The target is a DUF1415 domain-containing protein from Pseudomonadota: MPAVNPENCLNATRQWVERFVVAHNVCPFAGREVERDSIEYRVLDGNDLEGALLELIETCRHLDETPTVETALLVFSSGLNDFDDYLDVLALAEALLVEQDYEGVYQLASFHPDYVFDGSDENDPANFTNRSPWPIWHVLREEGLERALAHYSNPEQIPERNIQRMHELGSEQLVQQLAALREQS

The starting binder is a 126-residue nanobody: EVQLQASGGGLVQAGGSLRLSCAASGRTDGIRLFAWFRQAPGKEREFVTAIPWSGGITSYTDSVKGRFTISRDNAKNTVYLEMNSLKPEDTAVYYCATYVEDLTYTPGGPVGKFYWGQGTQVTVSS

Backbone model:
């Protein structure tokens, strides 16, 4: 489907969090936030950059006022298909957060269908820890992340564990899982 | 880990021009964006302009559009700000900043970070 229904995009993203991120322990903190229903999902249009940036700030204001929402996933239902373009726009979004005095308060974690870690081959299974069905700005509370890591034993081993897990699953299986999530949207 | 050195500030009369430069050194291989911010006395820091690594999407705050131009020299890891038709309200300390992405595995996931220069004073007299 060339034009993706925003509601289907959000549903696929929620399933990706639950069936991939939590199920494979990619983010060891995600399971708790799913159980608490503290993850907010919003849809952005990547062809309307000004609108997307305004929605980011509105999301941050909402997080300021709503402590029961721990984090937000801003999902691009259209646009930003090129990973380098996505990274450029992410950097501009981070500059907006600095302008709005959110430096040190919120940060954006990156997810993209074509994600490639520095120094990795694009076919490396390890890239799949950050390959989402659609591009995402993940709005994190810096204090929340700091608190989560402080209570986690051996947080420095999370990357190694994730790399090992993705390699155990292998690229063929990971491609199929991601494709299935996109088809259900 | 990235150091930024800004220069080119000074005193200029209204209507005049200045060219600021900002050179990045250290581990520069993750630079995604250069930006200029400014802070006038008694005011909060204000975004002025930014240029991404690709050079495609430049952004300017409304008060400087048409007067300021950002550019960069990737070979020198240096960004420039050409400031023309300067007004007294442009008086501020101008800070260069760079957003460096780190797409390596970390316990909290990949994050980028801003690095800041010490700033250079621009004073526009009427």
């Amino acid at each position: 489907m060339p034009a993706v229904n925003p509601e289907n995009c959000l549903n696929a993203t929620r399933q990706w969090v639950e069936r991939f991120v939590v199920a494979h322990n990619v983010c060891p903190f995600a399971g708790r936030e799913v159980e608490r229903d503290s993850i907010e999902y919003r849809v952005l249009d990547g062809n309307d950059l000004e609108g997307a940036l305004l929605e980011l700030i509105e999301t941050c204001r909402h997080l300021d006022e709503t402590p029961t929402v721990e984090t937000a996933l801003l999902v691009f239902s259209s646009g930003l298909n090129d990973f380098d373009d996505y990274l450029d726009v992410l950097a501009l979004a981070e500059a907006l957060l600095v302008e709005q005095d959110y430096e040190g308060v919120y940060q954006l974690a990156s997810f993209h269908p074509d994600y490639v870690f520095d120094g990795s081959d694009e076919n490396d299974p390890a890239n799949f820890t950050n390959r989402s069905p659609w591009p995402i700005w993940h709005v994190l509370r810096e204090e929340g992340l700091e608190r989560a890591l402080a209570h986690y034993s051996n947080p420095e081993q999370i990357p190694e564990r994730n790399i090992q897990r993705m390699h155990e699953l292998g690229s063929e299986q990971l491609v199929q899982q991601l494709a299935a999530l996109r088809e259900q949207s | 880990e990235v150091q930024l050195q800004a220069s080119g500030g000074g005193l200029v009369q209204a209507g005049g021009s200045l060219r600021l430069s900002c050179a990045a050194s250290g581990r520069t291989d993750g630079i995604r964006l250069f930006a200029w911010f400014r802070q006038a006395p008694g005011k909060e820091r204000e975004f002025v302009t930014a240029i991404p690594w690709s050079g495609g999407i430049t952004s300017y705050t409304d008060s400087v559009k048409g007067r300021f131009t950002i550019s960069r020299d990737n070979a020198k890891n240096t960004v420039y700000l050409e400031m023309n038709s300067l007004k007294p309200e442009d008086t501020a300390v101008y800070y260069c900043a760079t957003y460096v992405e780190d797409l390596t595995y970390t316990p909290g996931g990949p994050v980028g970070k801003f690095y800041w220069g010490q700033g250079t004073q621009v004073t526009v007299s009427s």

Residues are numbered sequentially along each chain, with no antibody numbering scheme. The site centers on a helical stretch of the target from Phe83 to Glu99, which mixes acidic and hydrophobic side chains and faces all three CDRs and part of the framework. CDR3 also reaches the target's loop at Tyr115 to Asp118 and the helical region around Pro159. All structures and mutation effects here come from computation, with nothing measured in an experiment.

The first variant is Glu101→Gly in CDR3, and predicted affinity decreases. The glutamate only grazes the target's Leu87, and glycine only grazes Asp118. Elsewhere, the binder's Arg32 gains a backbone hydrogen bond with target Asp84 but stops packing against Asp88 and Ala91. Glycine may leave the loop too flexible.

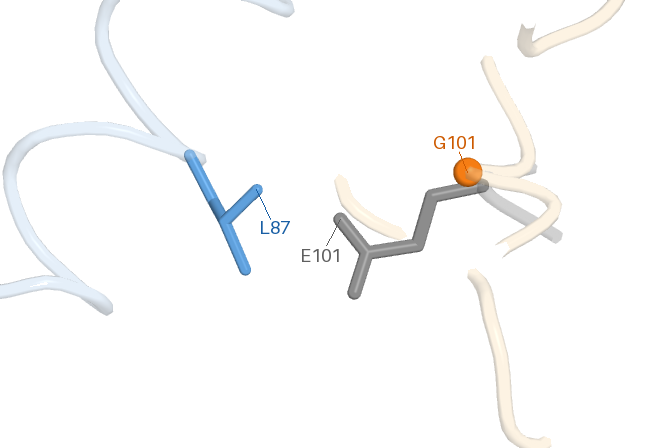
Glu101→Gly beside target Leu87, with the old side chain in gray, the new one in orange and target residues in blue. In every panel, a dashed line is a polar contact in that particular model; the description keeps to bonds found in a majority of the models.

With Arg32→His in CDR1, predicted binding is much weaker. Arginine forms salt bridges with the target's Asp84 and Asp88 while lying against Leu87 and Ala91. Histidine keeps the Leu87 contact and hydrogen bonds to Asp88, but makes neither salt bridge. A short, mostly uncharged ring seems a poor match for this acidic patch.

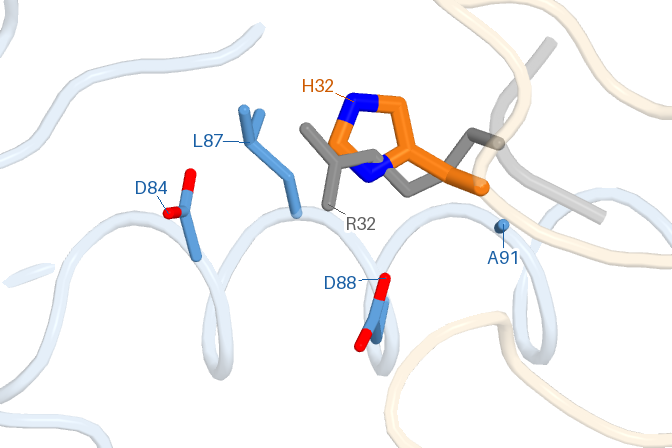
Arg32→His with target Asp84, Leu87, Asp88 and Ala91.

Tyr105→Pro in CDR3 is predicted to be beneficial. Tyrosine touches the target's Phe117, Ala126, Thr129, Pro159 and Ile163 and hydrogen bonds to the Ala126 backbone. Proline retains only Phe117, while the binder's Leu103 picks up target Leu87. A smaller footprint doesn't explain a gain, but proline restricts the backbone and may hold CDR3 in a useful shape. This becomes the working design.

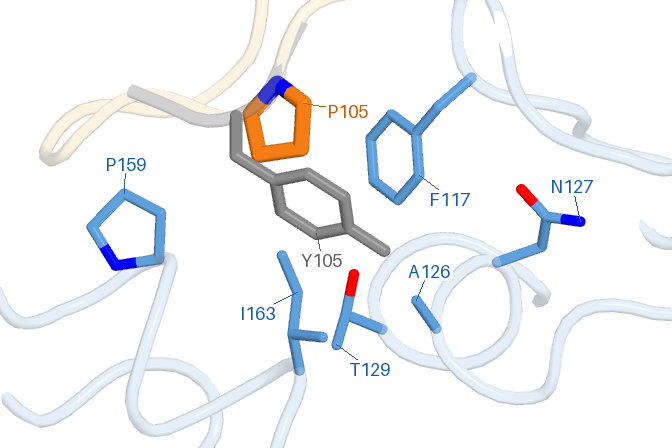
Tyr105→Pro with target Phe117, Ala126, Asn127, Thr129, Pro159 and Ile163.

For Leu103→Ile, also in CDR3, predicted affinity is lower. Leucine nestles among the target's Phe83, Leu87 and Phe117, and its backbone hydrogen bonds to Asp118. Isoleucine picks up Tyr115 but loses both phenylalanines and part of that hydrogen bonding. The two residues are the same size, so branching closer to the backbone probably spoils the fit.

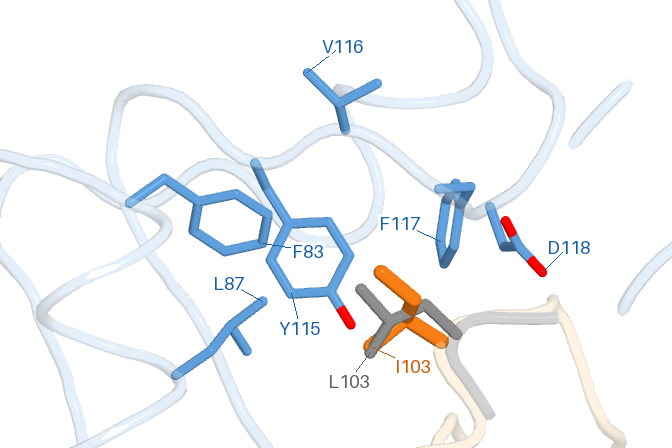
Leu103→Ile with target Phe83, Leu87 and Tyr115 to Asp118.

Leu103→Tyr is predicted to be deleterious. The ring still meets the target's Leu87, Phe117 and Asp118, but the Phe83 contact and the hydrogen bonds to Asp118 disappear. The binder's Arg32 also loses its salt bridge to target Asp84, suggesting that the extra bulk disturbs neighboring contacts.

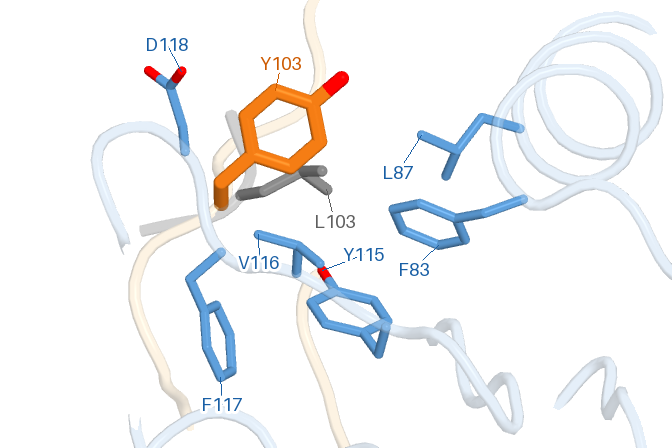
Leu103→Tyr with target Phe83, Leu87 and Tyr115 to Asp118.

In CDR2, Pro52→Phe gives weaker predicted binding. Proline rests against the target's Asp88, and phenylalanine extends that contact to Leu92. However, the binder's Ser54 no longer hydrogen bonds to Asp88. The added hydrophobic surface apparently fails to make up for unsettling this polar contact.

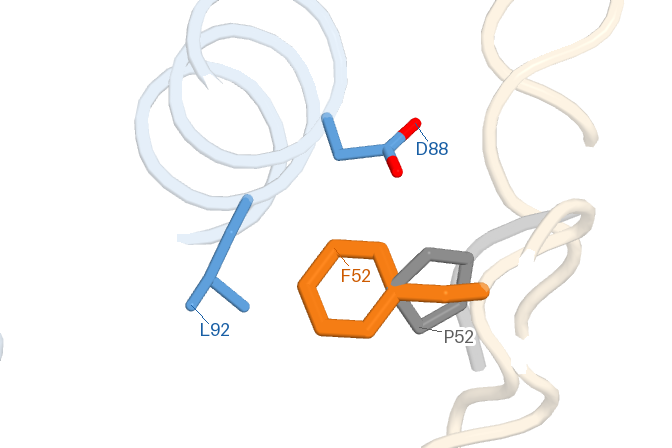
Pro52→Phe with target Asp88 and Leu92.

Glu101→Asp is predicted to be neutral. In the working design, the glutamate sits near the target's Asp118, which has the same charge. Aspartate drops that close approach and just brushes Leu87. It is still an acid beside an acidic surface, which may be why little changes.

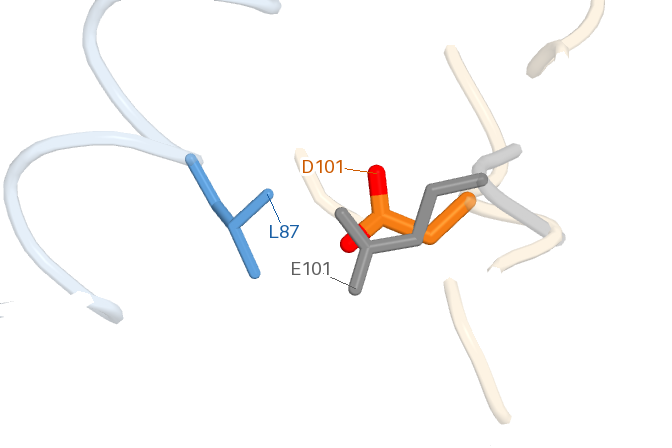
Glu101→Asp beside target Leu87.

Predicted affinity decreases with Tyr99→His in CDR3. Both rings lie against the target's Ala91 and Glu94, and histidine even adds a hydrogen bond to Glu94. Meanwhile, the binder's framework residue Phe37 loses touch with target Val98. A large ring covering the helix may matter more here than an extra polar bond.

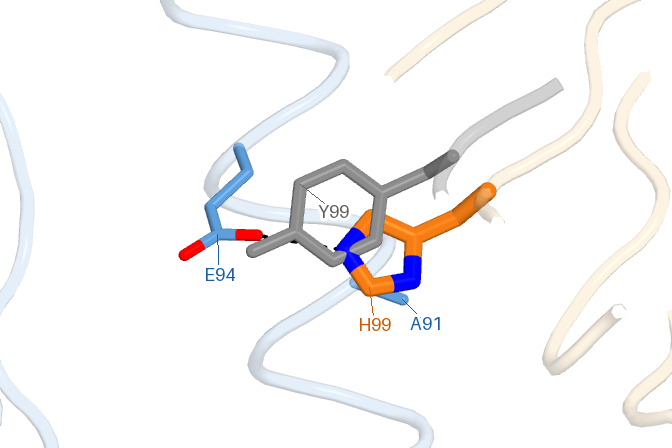
Tyr99→His with target Ala91 and Glu94.

Pro105→Ile lowers predicted affinity. Isoleucine keeps the contact with target Phe117 and adds Pro159 and Ile163, which tyrosine also reached. Since both larger residues touch more of the target yet fare worse than proline, backbone shape is the likelier explanation at this position.

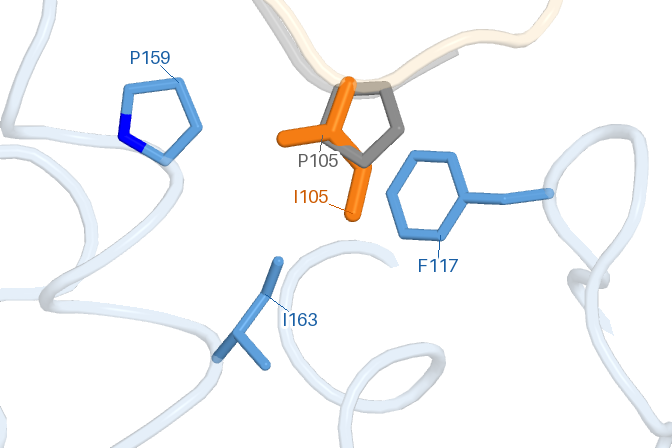
Pro105→Ile with target Phe117, Pro159 and Ile163.

With Val111→Arg in CDR3, predicted affinity increases. Valine scarcely reaches the target's Gln107, whereas arginine packs along it and forms a salt bridge with Glu142. Length and positive charge both plausibly suit this acidic target. The mutation joins Pro105 in the working design.

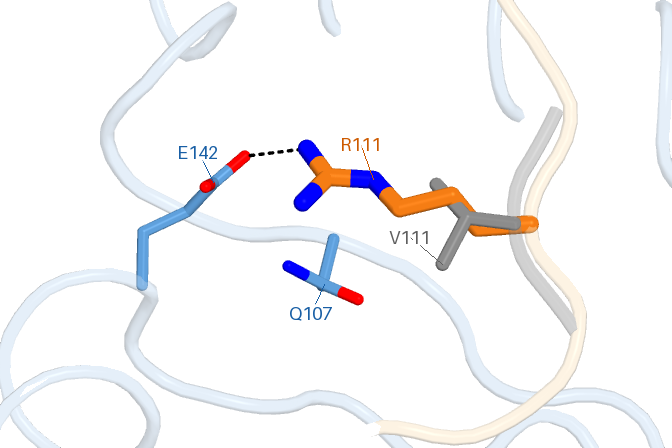
Val111→Arg with target Gln107 and Glu142.

Pro107→Leu in CDR3 leaves predicted binding about the same. Proline lies on the target's Pro155, Glu156 and Pro159. Leucine keeps Pro155 and trades the others for Leu149 and Ile158. One patch of packing seems about as good as the other, and proline stays.

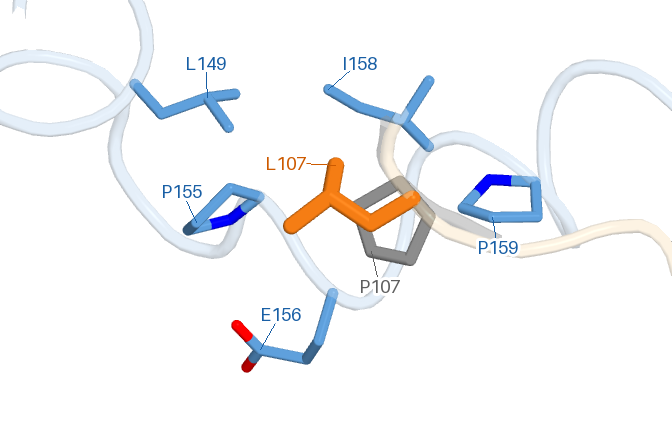
Pro107→Leu with target Leu149, Pro155, Glu156, Ile158 and Pro159.

Thr104→Asn in CDR3 is predicted to be strongly deleterious. Threonine makes only glancing contact with the target's Asp118, and asparagine has no consistent partner. Yet the whole binder shifts: its Leu103 leaves target Phe83 and Leu87, and its Arg111 moves to Leu87 and the Val116 backbone. Threonine may support the loop conformation that positions its neighbor.

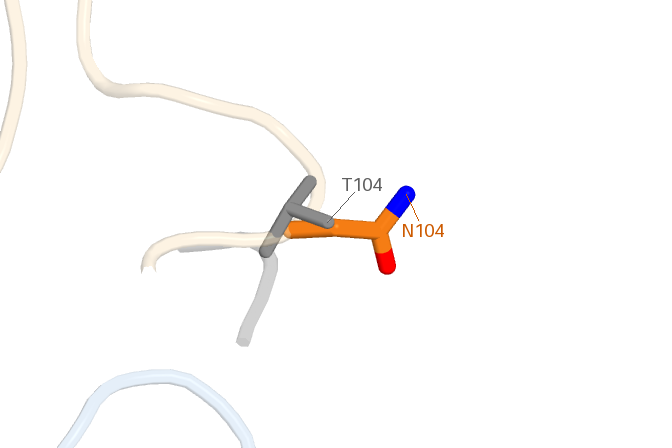
Thr104→Asn, with the old binder laid onto the new pose and no target residue close enough to draw.

Predicted affinity is lower for Arg32→Lys. Lysine preserves the positive charge, the salt bridge to target Asp88 and the packing on Leu87, but loses Asp84 and Ala91. Together with the histidine variant, this suggests that charge is only part of the story, and that arginine's broad guanidinium group is needed to span both aspartates.

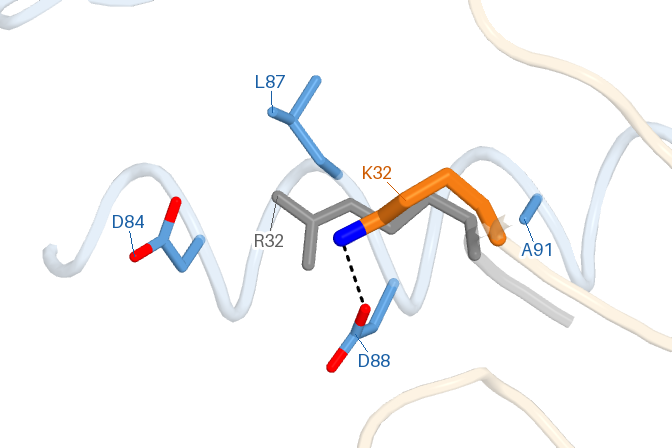
Arg32→Lys with target Asp84, Leu87, Asp88 and Ala91.

Thr106→Tyr in CDR3 has no appreciable effect on predicted affinity. Either side chain merely skims the target's Pro159, so the larger ring seems to find nothing new to hold. Threonine is retained.

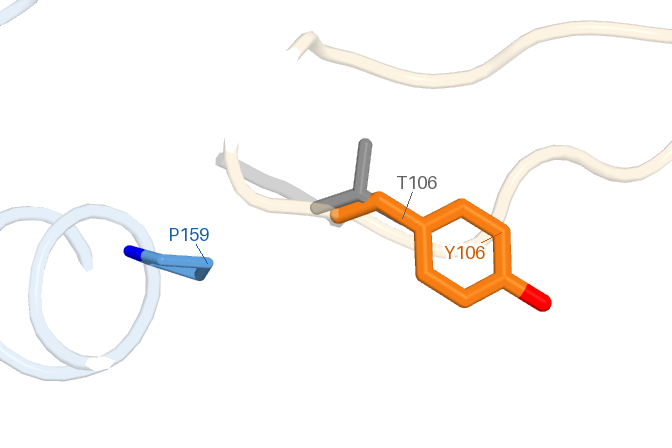
Thr106→Tyr beside target Pro159.

Predicted binding is stronger with Glu101→Leu. The negative charge near the target's Asp118 is gone, and leucine lightly touches Leu87, Leu90 and Asp118. The binder's Leu103 gains target Tyr115 and its Ile57 gains Leu92, although its Arg111 loses the salt bridge to Glu142. Glycine also removed the charge, in the starting design, and did worse, so the benefit probably depends on having a hydrophobic side chain here. Leucine enters the working design.

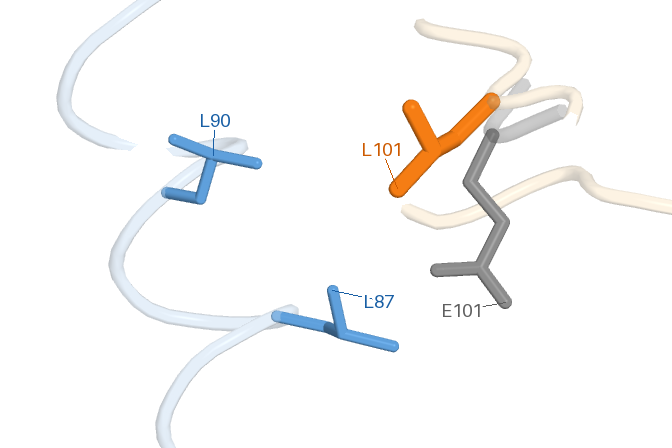
Glu101→Leu with target Leu87 and Leu90.

Tyr99→Trp is predicted to be neutral. Tryptophan keeps the contacts with the target's Ala91 and Glu94 and adds Leu90. Elsewhere, the binder's Leu33 gains target Ala95 while its Ile57 loses Leu49. Unlike histidine, this large ring appears to stand in well for tyrosine, but it offers no advantage and is not kept.

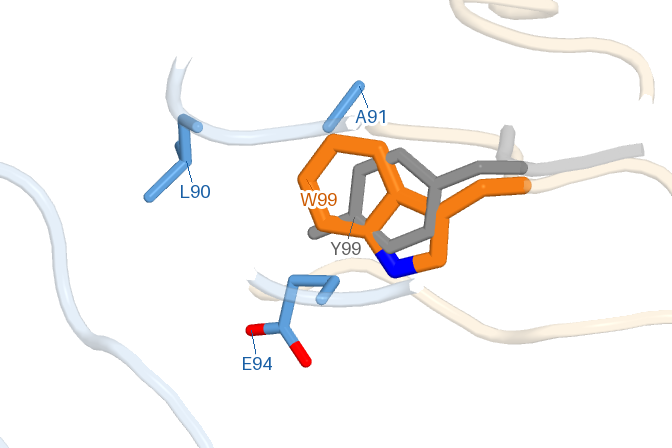
Tyr99→Trp with target Leu90, Ala91 and Glu94.

The best design overall is Glu101→Leu + Tyr105→Pro + Val111→Arg. Its interface is modelled with confidence, and its predicted affinity is much higher than at the start.

Its sequence is: EVQLQASGGGLVQAGGSLRLSCAASGRTDGIRLFAWFRQAPGKEREFVTAIPWSGGITSYTDSVKGRFTISRDNAKNTVYLEMNSLKPEDTAVYYCATYVLDLTPTPGGPRGKFYWGQGTQVTVSS

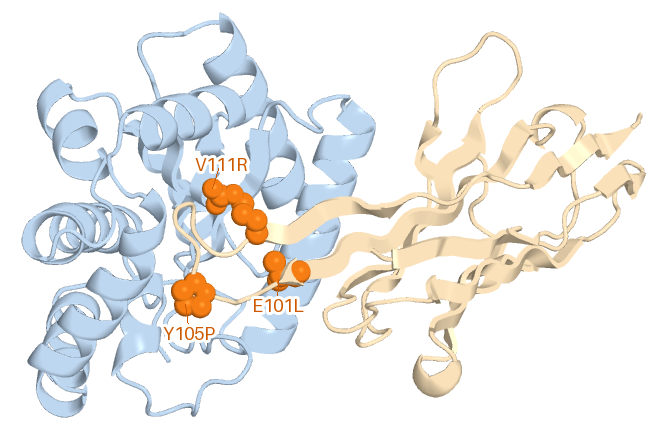
The final complex, with the target in pale blue, the binder in pale orange and the mutated side chains as orange spheres.

The predictions favor a binder with arginine at position 32, spanning the target's Asp84 and Asp88, and leucine at 103, fitting against Phe83 and Phe117 while its backbone bonds to Asp118. Along the target helix, they favor a large aromatic at binder position 99 over Ala91 and Glu94, and proline at 52 with Ser54 hydrogen bonding to Asp88. The binder's Leu33, Phe37, Phe114 and Trp116 also cover this helix, though they were never varied.

Elsewhere in CDR3, the preferred residues are a hydrophobic leucine at 101, threonine at 104, a rigid proline at 105 and a long arginine at 111 against target Gln107. Positions 106 and 107 tolerate the substitutions tried. The changes to avoid are shorter side chains at 32, a different branch or ring at 103, bulk at 52, histidine at 99, glycine at 101 and asparagine at 104. On this target, extra contacts alone are a poor guide to predicted affinity, and the shape of CDR3 appears to count at least as much.